# Fitting a minibinder to a phosphoribosyltransferase domain

A phenylalanine next to the C-terminus of the target, a phosphoribosyltransferase domain-containing protein, sits where the opening loop and first helix of a 71-residue minibinder come together.

Target sequence: MEKNTKVIIDKLGTKLVALPQPIHLLAICTGGITVAKMLAAYLRRKKIKASYYEVWTNLIKGKSYIWKTNFGKEDYIGSAVIVDDVIWHGTHLPSIKKYLKKLNSRKRIYIASLLDCNHKSDFAVFR

Starting binder: MPPIKTADGKEPSLNELEALALILLGFIQRLAARIDSLQADGDADPDDLAFAIRTYNGKVAAYNDTKRRQQ

Predicted structure:
């Protein structure tokens, strides 16, 4: 794990500190796993309540489906932040947003990435 | 493809370019593995393969640009 990568992930973390707590970091697997874990660690070092979760998707004929996640309705207090390392086309975002709206239709959904190629993320380090 | 910058539009530092190159390389490697998997699957949707290859080529171009900007 590169020291420069940790610095960049911590920089992304600084952009999340004001979100309603607890902050739930939902990794789009597999690319988002390290980023979400390190974001949670950063926020916890700042005494901010944060937890790591996973969302596993499949892409079938251009359509994305969630087949496994450990984030459920009982967790959805505070903020949910969808996390990936790179978001280019955002192909998996619609299915995850639909799932989160089903769990709580009144919550704002946030998206964070290290690299956001097409302005799909609320928070990014590179564009 | 436009050069990748910080989210606020500034030129990345040398350290930031190094980190960006690693982010792109990791993504390129995952795309290469996905392309290999799609090519080995006789039932793979050809549109999925074409999309993966186009995305791969775009990321390689961005990686090469990022490496050049470090020099």
């Amino acid at each position: 794990m590169e020291k420069n990568t940790k610095v960049i992930i911590d920089k992304l973390g600084t952009k999340l500190v004001a979100l309603p707590q607890p902050i739930h970091l939902l990794a789009i697997c597999t690319g988002g796993i390290t980023v979400a874990k390190m974001l949670a660690a950063y926020l916890r070092r700042k005494k901010i309540k944060a937890s790591y979760y996973e969302v596993w998707t499949n892409l079938i004929k251009g359509k994305s489906y969630i087949w496994k996640t450990n984030f459920g309705k009982e967790d959805y207090i505070g903020s949910a932040v969808i996390v990936d390392d790179v978001i280019w086309h955002g192909t998996h975002l619609p299915s995850i947003k639909k799932y989160l709206k089903k769990l709580n239709s009144r919550k704002r959904i946030y998206i964070a990435s290290l690299l956001d190629c097409n302005h799909k993320s609320d928070f990014a380090v590179f564009r | 493809m436009p050069p990748i910058k910080t989210a606020d539009g500034k030129e990345p530092s040398l350290n930031e370019l190094e980190a960006l190159a690693l982010i792109l390389l990791g993504f390129i490697q995952r795309l290469a593995a996905r392309i290999d998997s799609l090519q080995a699957d006789g039932d793979a949707d050809p549109d999925d393969l074409a999309f993966a290859i186009r995305t791969y080529n775009g990321k390689v171009a961005a990686y090469n640009d990022t490496k050049r900007r470090q020099q």

All structures and binding effects here are inferred by computation, not observed. Each design is compared with its parent, the best design so far. Residues belong to the binder unless marked as the target's.

## The opening loop and first helix

Problem: Loop residue Ala7 hydrogen-bonds backbone to backbone with target Val125, while first-helix Leu20 rests against target Leu115 and Phe126. What follows from leucine in place of Ala7 and alanine in place of Leu20?

Solution: The design ranks far worse. Leu7 reaches target Ala124 and Arg127, but Ala20 loses target Leu115, probably leaving a hydrophobic gap.

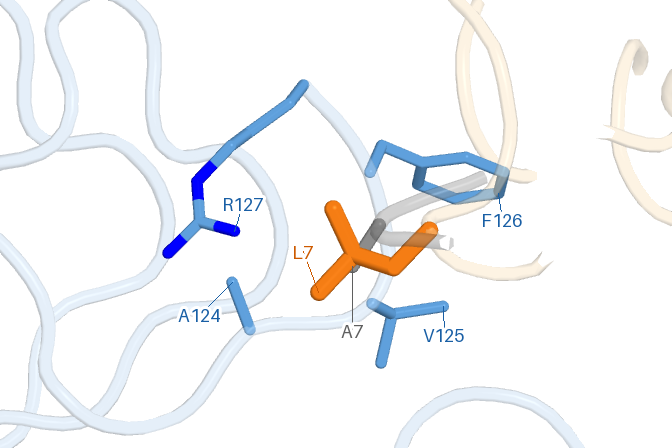
Leucine (orange) in place of Ala7 (gray), with target Ala124 through Arg127 in blue. Dashes in these pictures mark polar contacts in a single prediction; the text counts only contacts that most of the models share.

Problem: Pro12, Glu16 and Leu20 surround target Phe126, and Glu16 also forms a salt bridge with target Lys11. What about valine, glycine and aspartate in their respective places?

Solution: This is a far poorer predicted binder, with no reliable placement. Removing the salt bridge and burying a charge could both contribute.

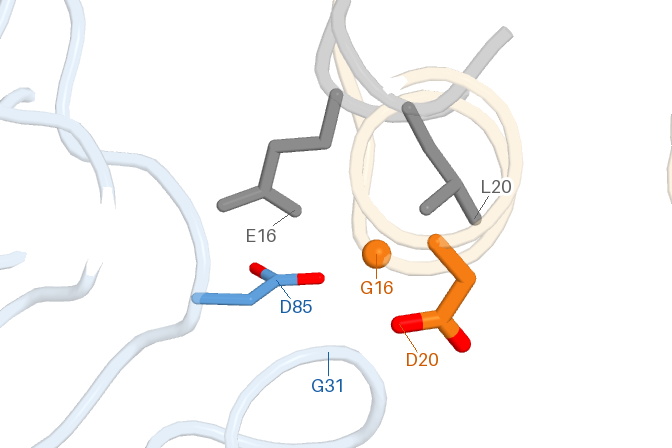
Aspartate in place of Leu20 and glycine in place of Glu16, with target Gly31 and Asp85 and the parent overlaid on the new pose.

Problem: Ile4 contacts target Leu115 and Phe126, and Ile23 meets target Leu114. How do glutamate in place of Ile4, tryptophan in place of Ala7 and valine in place of Ile23 fare?

Solution: They are expected to hurt greatly. The binding geometry becomes uncertain, perhaps because two hydrophobic contacts weaken at once.

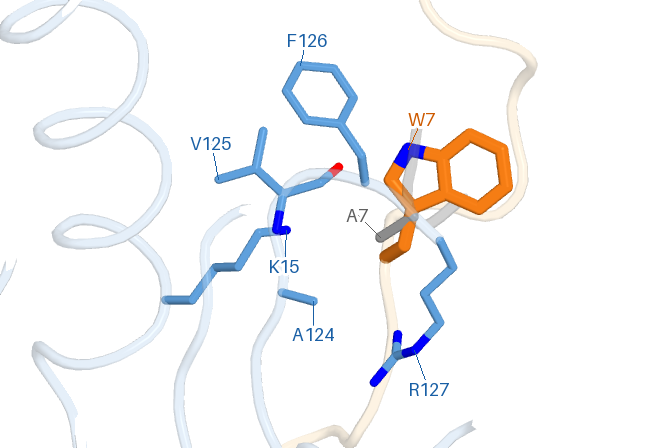
Tryptophan in place of Ala7, near target Lys15 and Val125.

Problem: Leu24 leans on target Leu115, while second-helix Asp48 grazes target Lys61 and its neighbors. What about tyrosine in place of Ala7, valine in place of Leu24 and glutamate in place of Asp48?

Solution: The design comes out far behind in the prediction. Tyr7 adds contacts and Glu48 stays peripheral, but Val24 scarcely reaches target Leu115, suggesting that leucine's length matters.

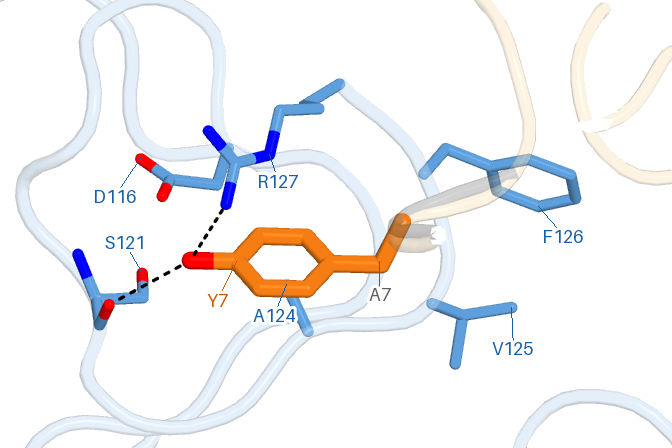
Tyrosine in place of Ala7, beside target Ala124 through Arg127.

Problem: Glu18 hydrogen-bonds to target Asn4, and Ala19 nestles against target Asn4 and Ile8. What happens with methionine in place of Ala7, tyrosine in place of Glu18 and glycine in place of Ala19?

Solution: It ranks worse. Met7 gains contacts, but Tyr18 and Gly19 only brush the target. Glycine may also loosen the helix.

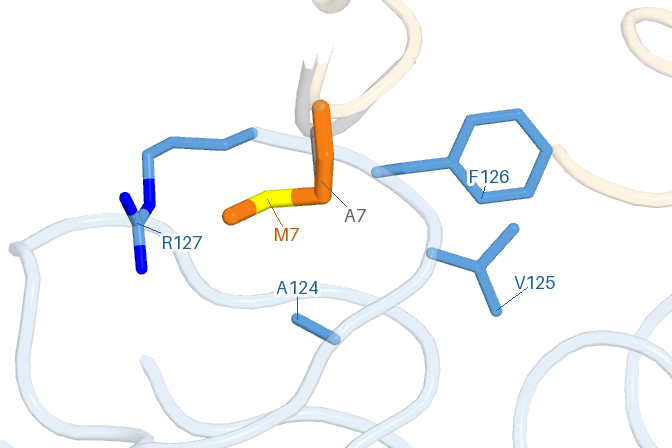
Methionine in place of Ala7, beside target Ala124 through Arg127.

Problem: Met1 touches target Trp88, and Thr6 skims the target's C-terminus. What about valine in place of each, with tryptophan in place of Ile4?

Solution: The edits are expected to reduce affinity sharply. No dependable complex emerges, possibly because tryptophan crowds isoleucine's spot on target Leu115 and Phe126.

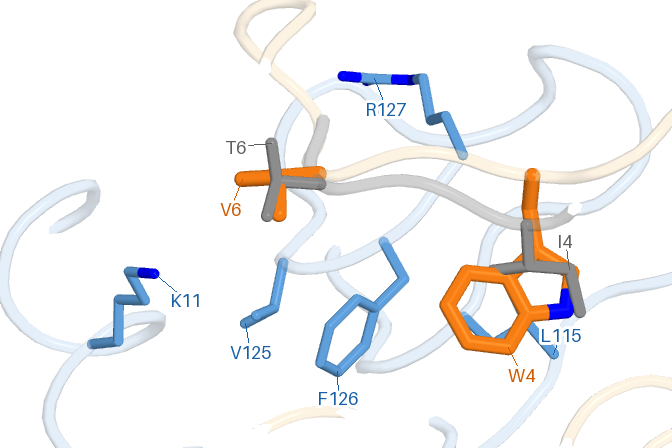
Tryptophan in place of Ile4 and valine in place of Thr6, near target Leu115 and Phe126.

Problem: Asn15 meets target Asn4, and loop residue Asp45 grazes target Lys61. How do leucine in place of Ala7, isoleucine in place of Asn15 and glutamine in place of Asp45 fare?

Solution: They give a poorer predicted binder. Leu7 gains contacts, Ile15 keeps its partner and Gln45 has none, so the cause is unclear. The earlier Leu7 design falls further, hinting that its Ala20 is costly.

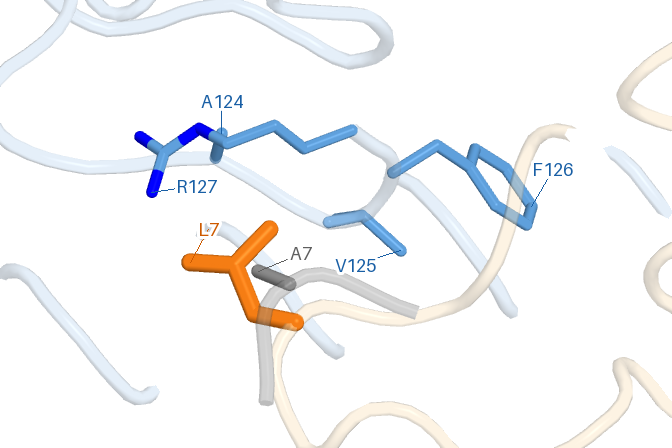
Leucine in place of Ala7, beside target Ala124 through Arg127.

Problem: Lys5 shares a backbone hydrogen bond with target Arg127. What about methionine in place of Lys5, aspartate in place of Glu16 and phenylalanine in place of Leu20?

Solution: The design ranks far worse and cannot be placed with confidence. Aspartate may fall short of target Lys11, and phenylalanine may be too bulky.

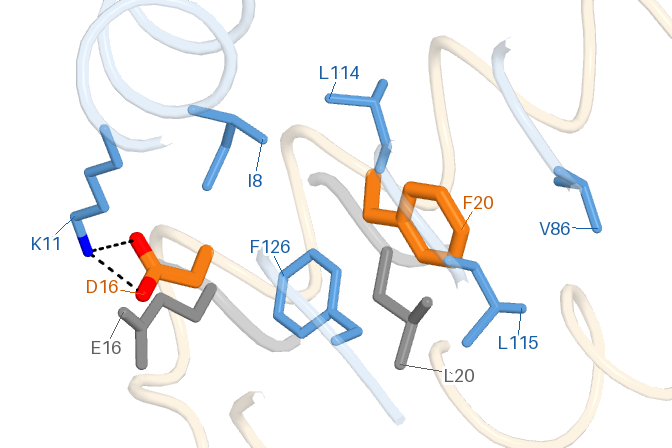
Aspartate in place of Glu16 and phenylalanine in place of Leu20, near target Lys11, Leu115 and Phe126.

## Both helices and the target's C-terminus

Problem: On the second helix, Phe51 contacts target His89 and Lys59 lies along target Trp88. What follows from phenylalanine in place of Leu20, leucine in place of Phe51 and methionine in place of Lys59?

Solution: The prediction puts this far behind. All three keep their partners, but Pro12 loses target Phe126 and Leu24 loses target Leu115. The ring at position 20 may wedge those neighbors away.

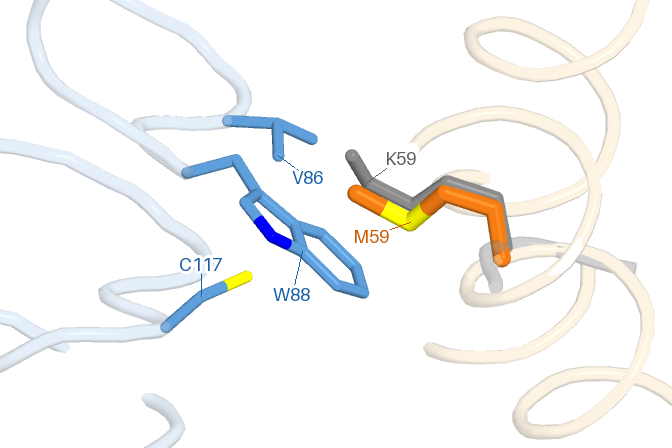
Methionine in place of Lys59, near target Val86 and Trp88.

Problem: Leu22 touches target Glu2. What about leucine in place of Ile4, aspartate in place of Ala7 and tyrosine in place of Leu22?

Solution: These edits are expected to hurt. Asp7 gains a salt bridge with target Lys15 and Tyr22 moves to target Met1, but Leu4 loses target Phe126. Isoleucine's branching may fit better.

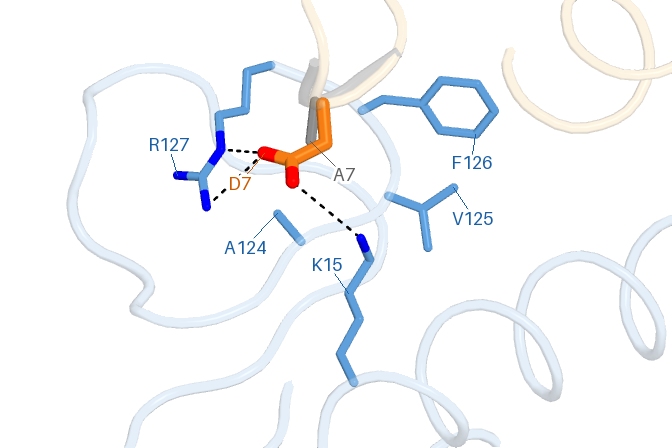
Aspartate in place of Ala7, near target Lys15 and Arg127.

Problem: Lys5 holds target Arg127 through the backbone, and first-helix Gly26 has no lasting target contact. What about arginine in place of Lys5 and asparagine in place of Gly26?

Solution: This ranks better and becomes the parent, carrying both edits forward. Neither position changes its contacts, so the reason is uncertain, though replacing a flexible glycine may steady the helix.

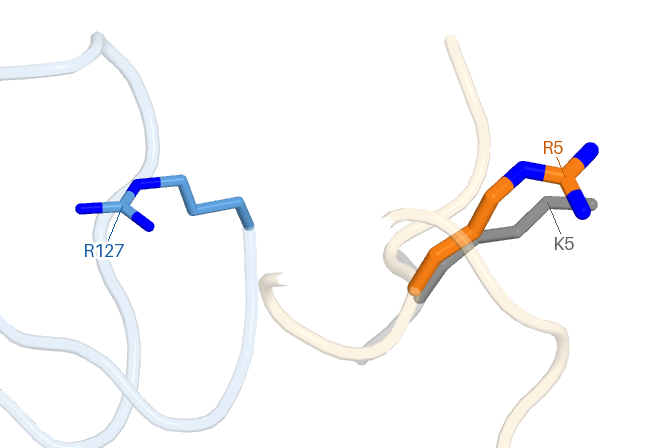
Arginine in place of Lys5, beside target Arg127.

Problem: Arg5 now makes that backbone bond, and second-helix Gly58 skims target Trp88. What happens with lysine in place of Arg5 and glutamine in place of Gly58?

Solution: The design ranks about level, and the parent stays. Lys5 keeps the bond, and Gln58 hydrogen-bonds to target Trp88. Either both edits matter little or they cancel.

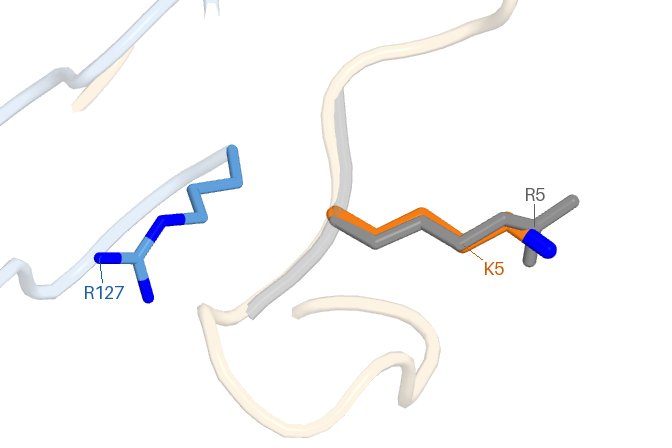
Lysine in place of Arg5, beside target Arg127.

Problem: Thr6 lies loosely by target Lys11 and Phe126, both partners of Glu16. How do isoleucine in place of Thr6 and aspartate in place of Glu16 fare?

Solution: Predicted binding is far poorer, with no trustworthy pose. This again suggests that glutamate's reach matters, although Ile6 may share the blame.

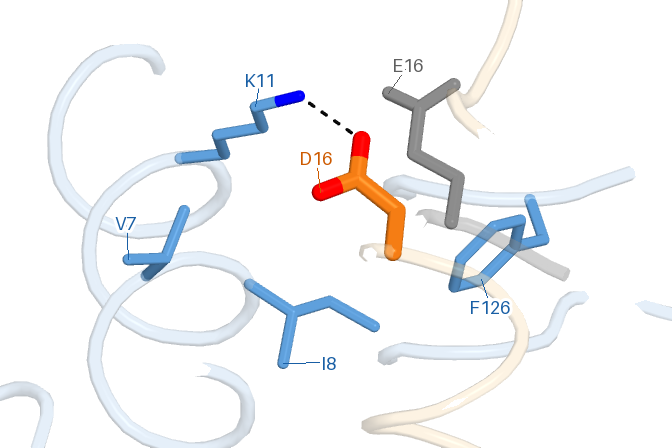
Aspartate in place of Glu16, near target Lys11 and Phe126.

## The helical face, from target Asn4 to Trp88

Problem: Asn15 now grazes target Asn4, Ile23 contacts target Leu114 and Phe126, and Phe51 meets target His89. What about threonine, tyrosine and leucine in their respective places?

Solution: The design ranks far worse. The binder shifts: Tyr23 hydrogen-bonds to target Gly31 and Asp85, Thr15 disengages and Leu51 moves to target Leu59. Leu24, Phe27 and Arg30 lose their former partners, so accommodating tyrosine probably costs more than it adds.

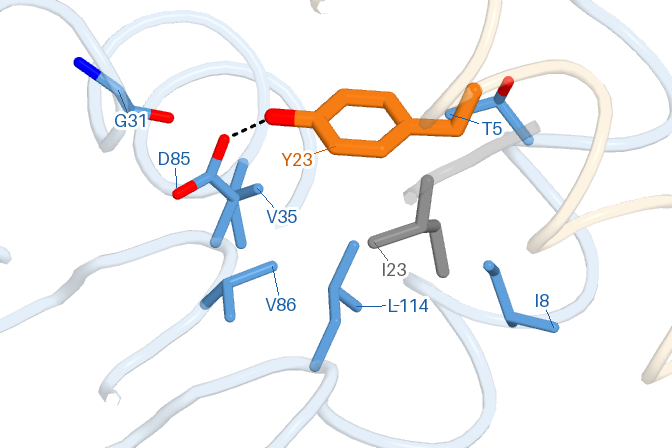
Tyrosine in place of Ile23, near target Gly31, Asp85 and Leu114.

Problem: Arg5 bonds to the backbone of target Arg127, and Arg30 forms a salt bridge with target Asp85. What about glutamine in place of Arg5 and asparagine in place of Arg30?

Solution: The pair is expected to reduce affinity. Gln5 keeps its bond while Asn30 loses touch with the target, making the missing salt bridge the likelier cause.

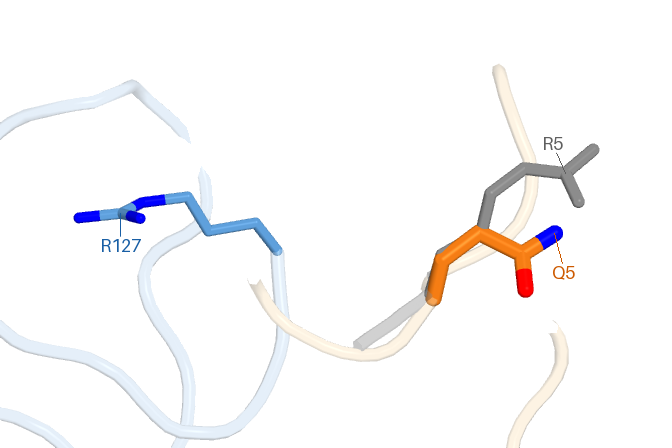
Glutamine in place of Arg5, beside target Arg127.

Problem: Ala19 fits against target Asn4 and Ile8, and Gly58 hardly reaches target Trp88. What follows from tryptophan in place of Ala19 and tyrosine in place of Gly58?

Solution: The design comes out behind in the prediction. Trp19 meets target Val7, Ile8 and Phe126, and Tyr58 meets target Trp88. These added contacts do not explain the decline, though crowding might.

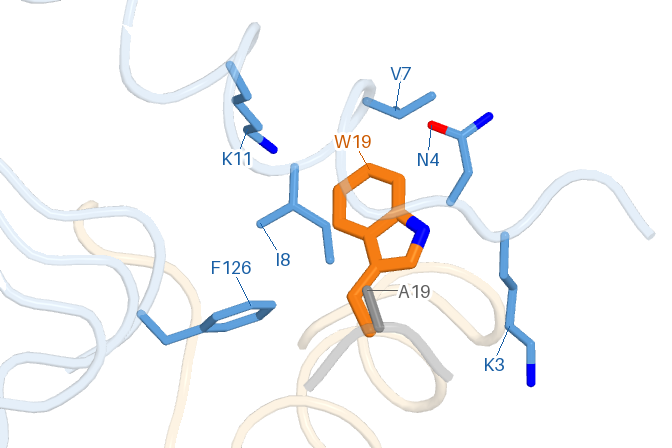
Tryptophan in place of Ala19, near target Val7, Ile8 and Phe126.

Problem: Glu18 hydrogen-bonds to target Asn4, first-helix Gln29 has no regular target partner, and Lys59 lies on target Trp88. What about aspartate in place of Glu18, glycine in place of Gln29 and alanine in place of Lys59?

Solution: Together they are expected to enhance affinity greatly, and all are kept. Asp18 loses the hydrogen bond, while Ala59 still touches target Trp88. Phe27 gains target Trp88, Arg30 gains target Gly31, and Arg34 hydrogen-bonds to the backbone of target Leu59. Trimming lysine may let the helices settle closer, but no design isolates that edit.

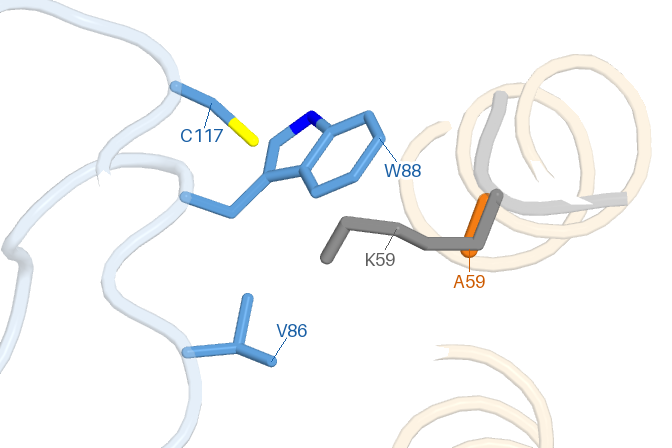
Alanine in place of Lys59, near target Val86 and Trp88.

## The whole interface

The best design overall carries Arg5, Asp18, Asn26, Gly29 and Ala59. It ranks far better than the start, with a confidently predicted interface.

Final binder: MPPIRTADGKEPSLNELDALALILLNFIGRLAARIDSLQADGDADPDDLAFAIRTYNGAVAAYNDTKRRQQ

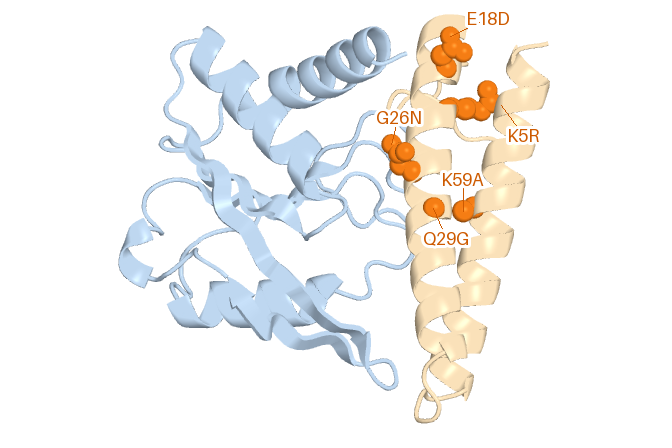
The final complex, with the target pale blue, the binder pale orange and side chains that differ from the start as orange spheres.

Because the edits come in groups, each position's preference is an inference. The predictions favor aliphatic side chains, Ile4, Leu20, Ile23 and Leu24, over the hydrophobic patch of target Leu114, Leu115 and Phe126. They favor long charged partners at its edges, Glu16 for target Lys11 and Arg30 for target Asp85. Positions 5 and 7 supply backbone bonds to the target's C-terminus, with alanine preferred at 7. Around target Trp88 and His89, aromatic Phe27 and Phe51 combine well with a small Ala59.

The predictions disfavor shortening either salt-bridging residue, resizing or charging Leu20, and adding bulk at positions 4, 7, 19 or 23, even where it creates new contacts.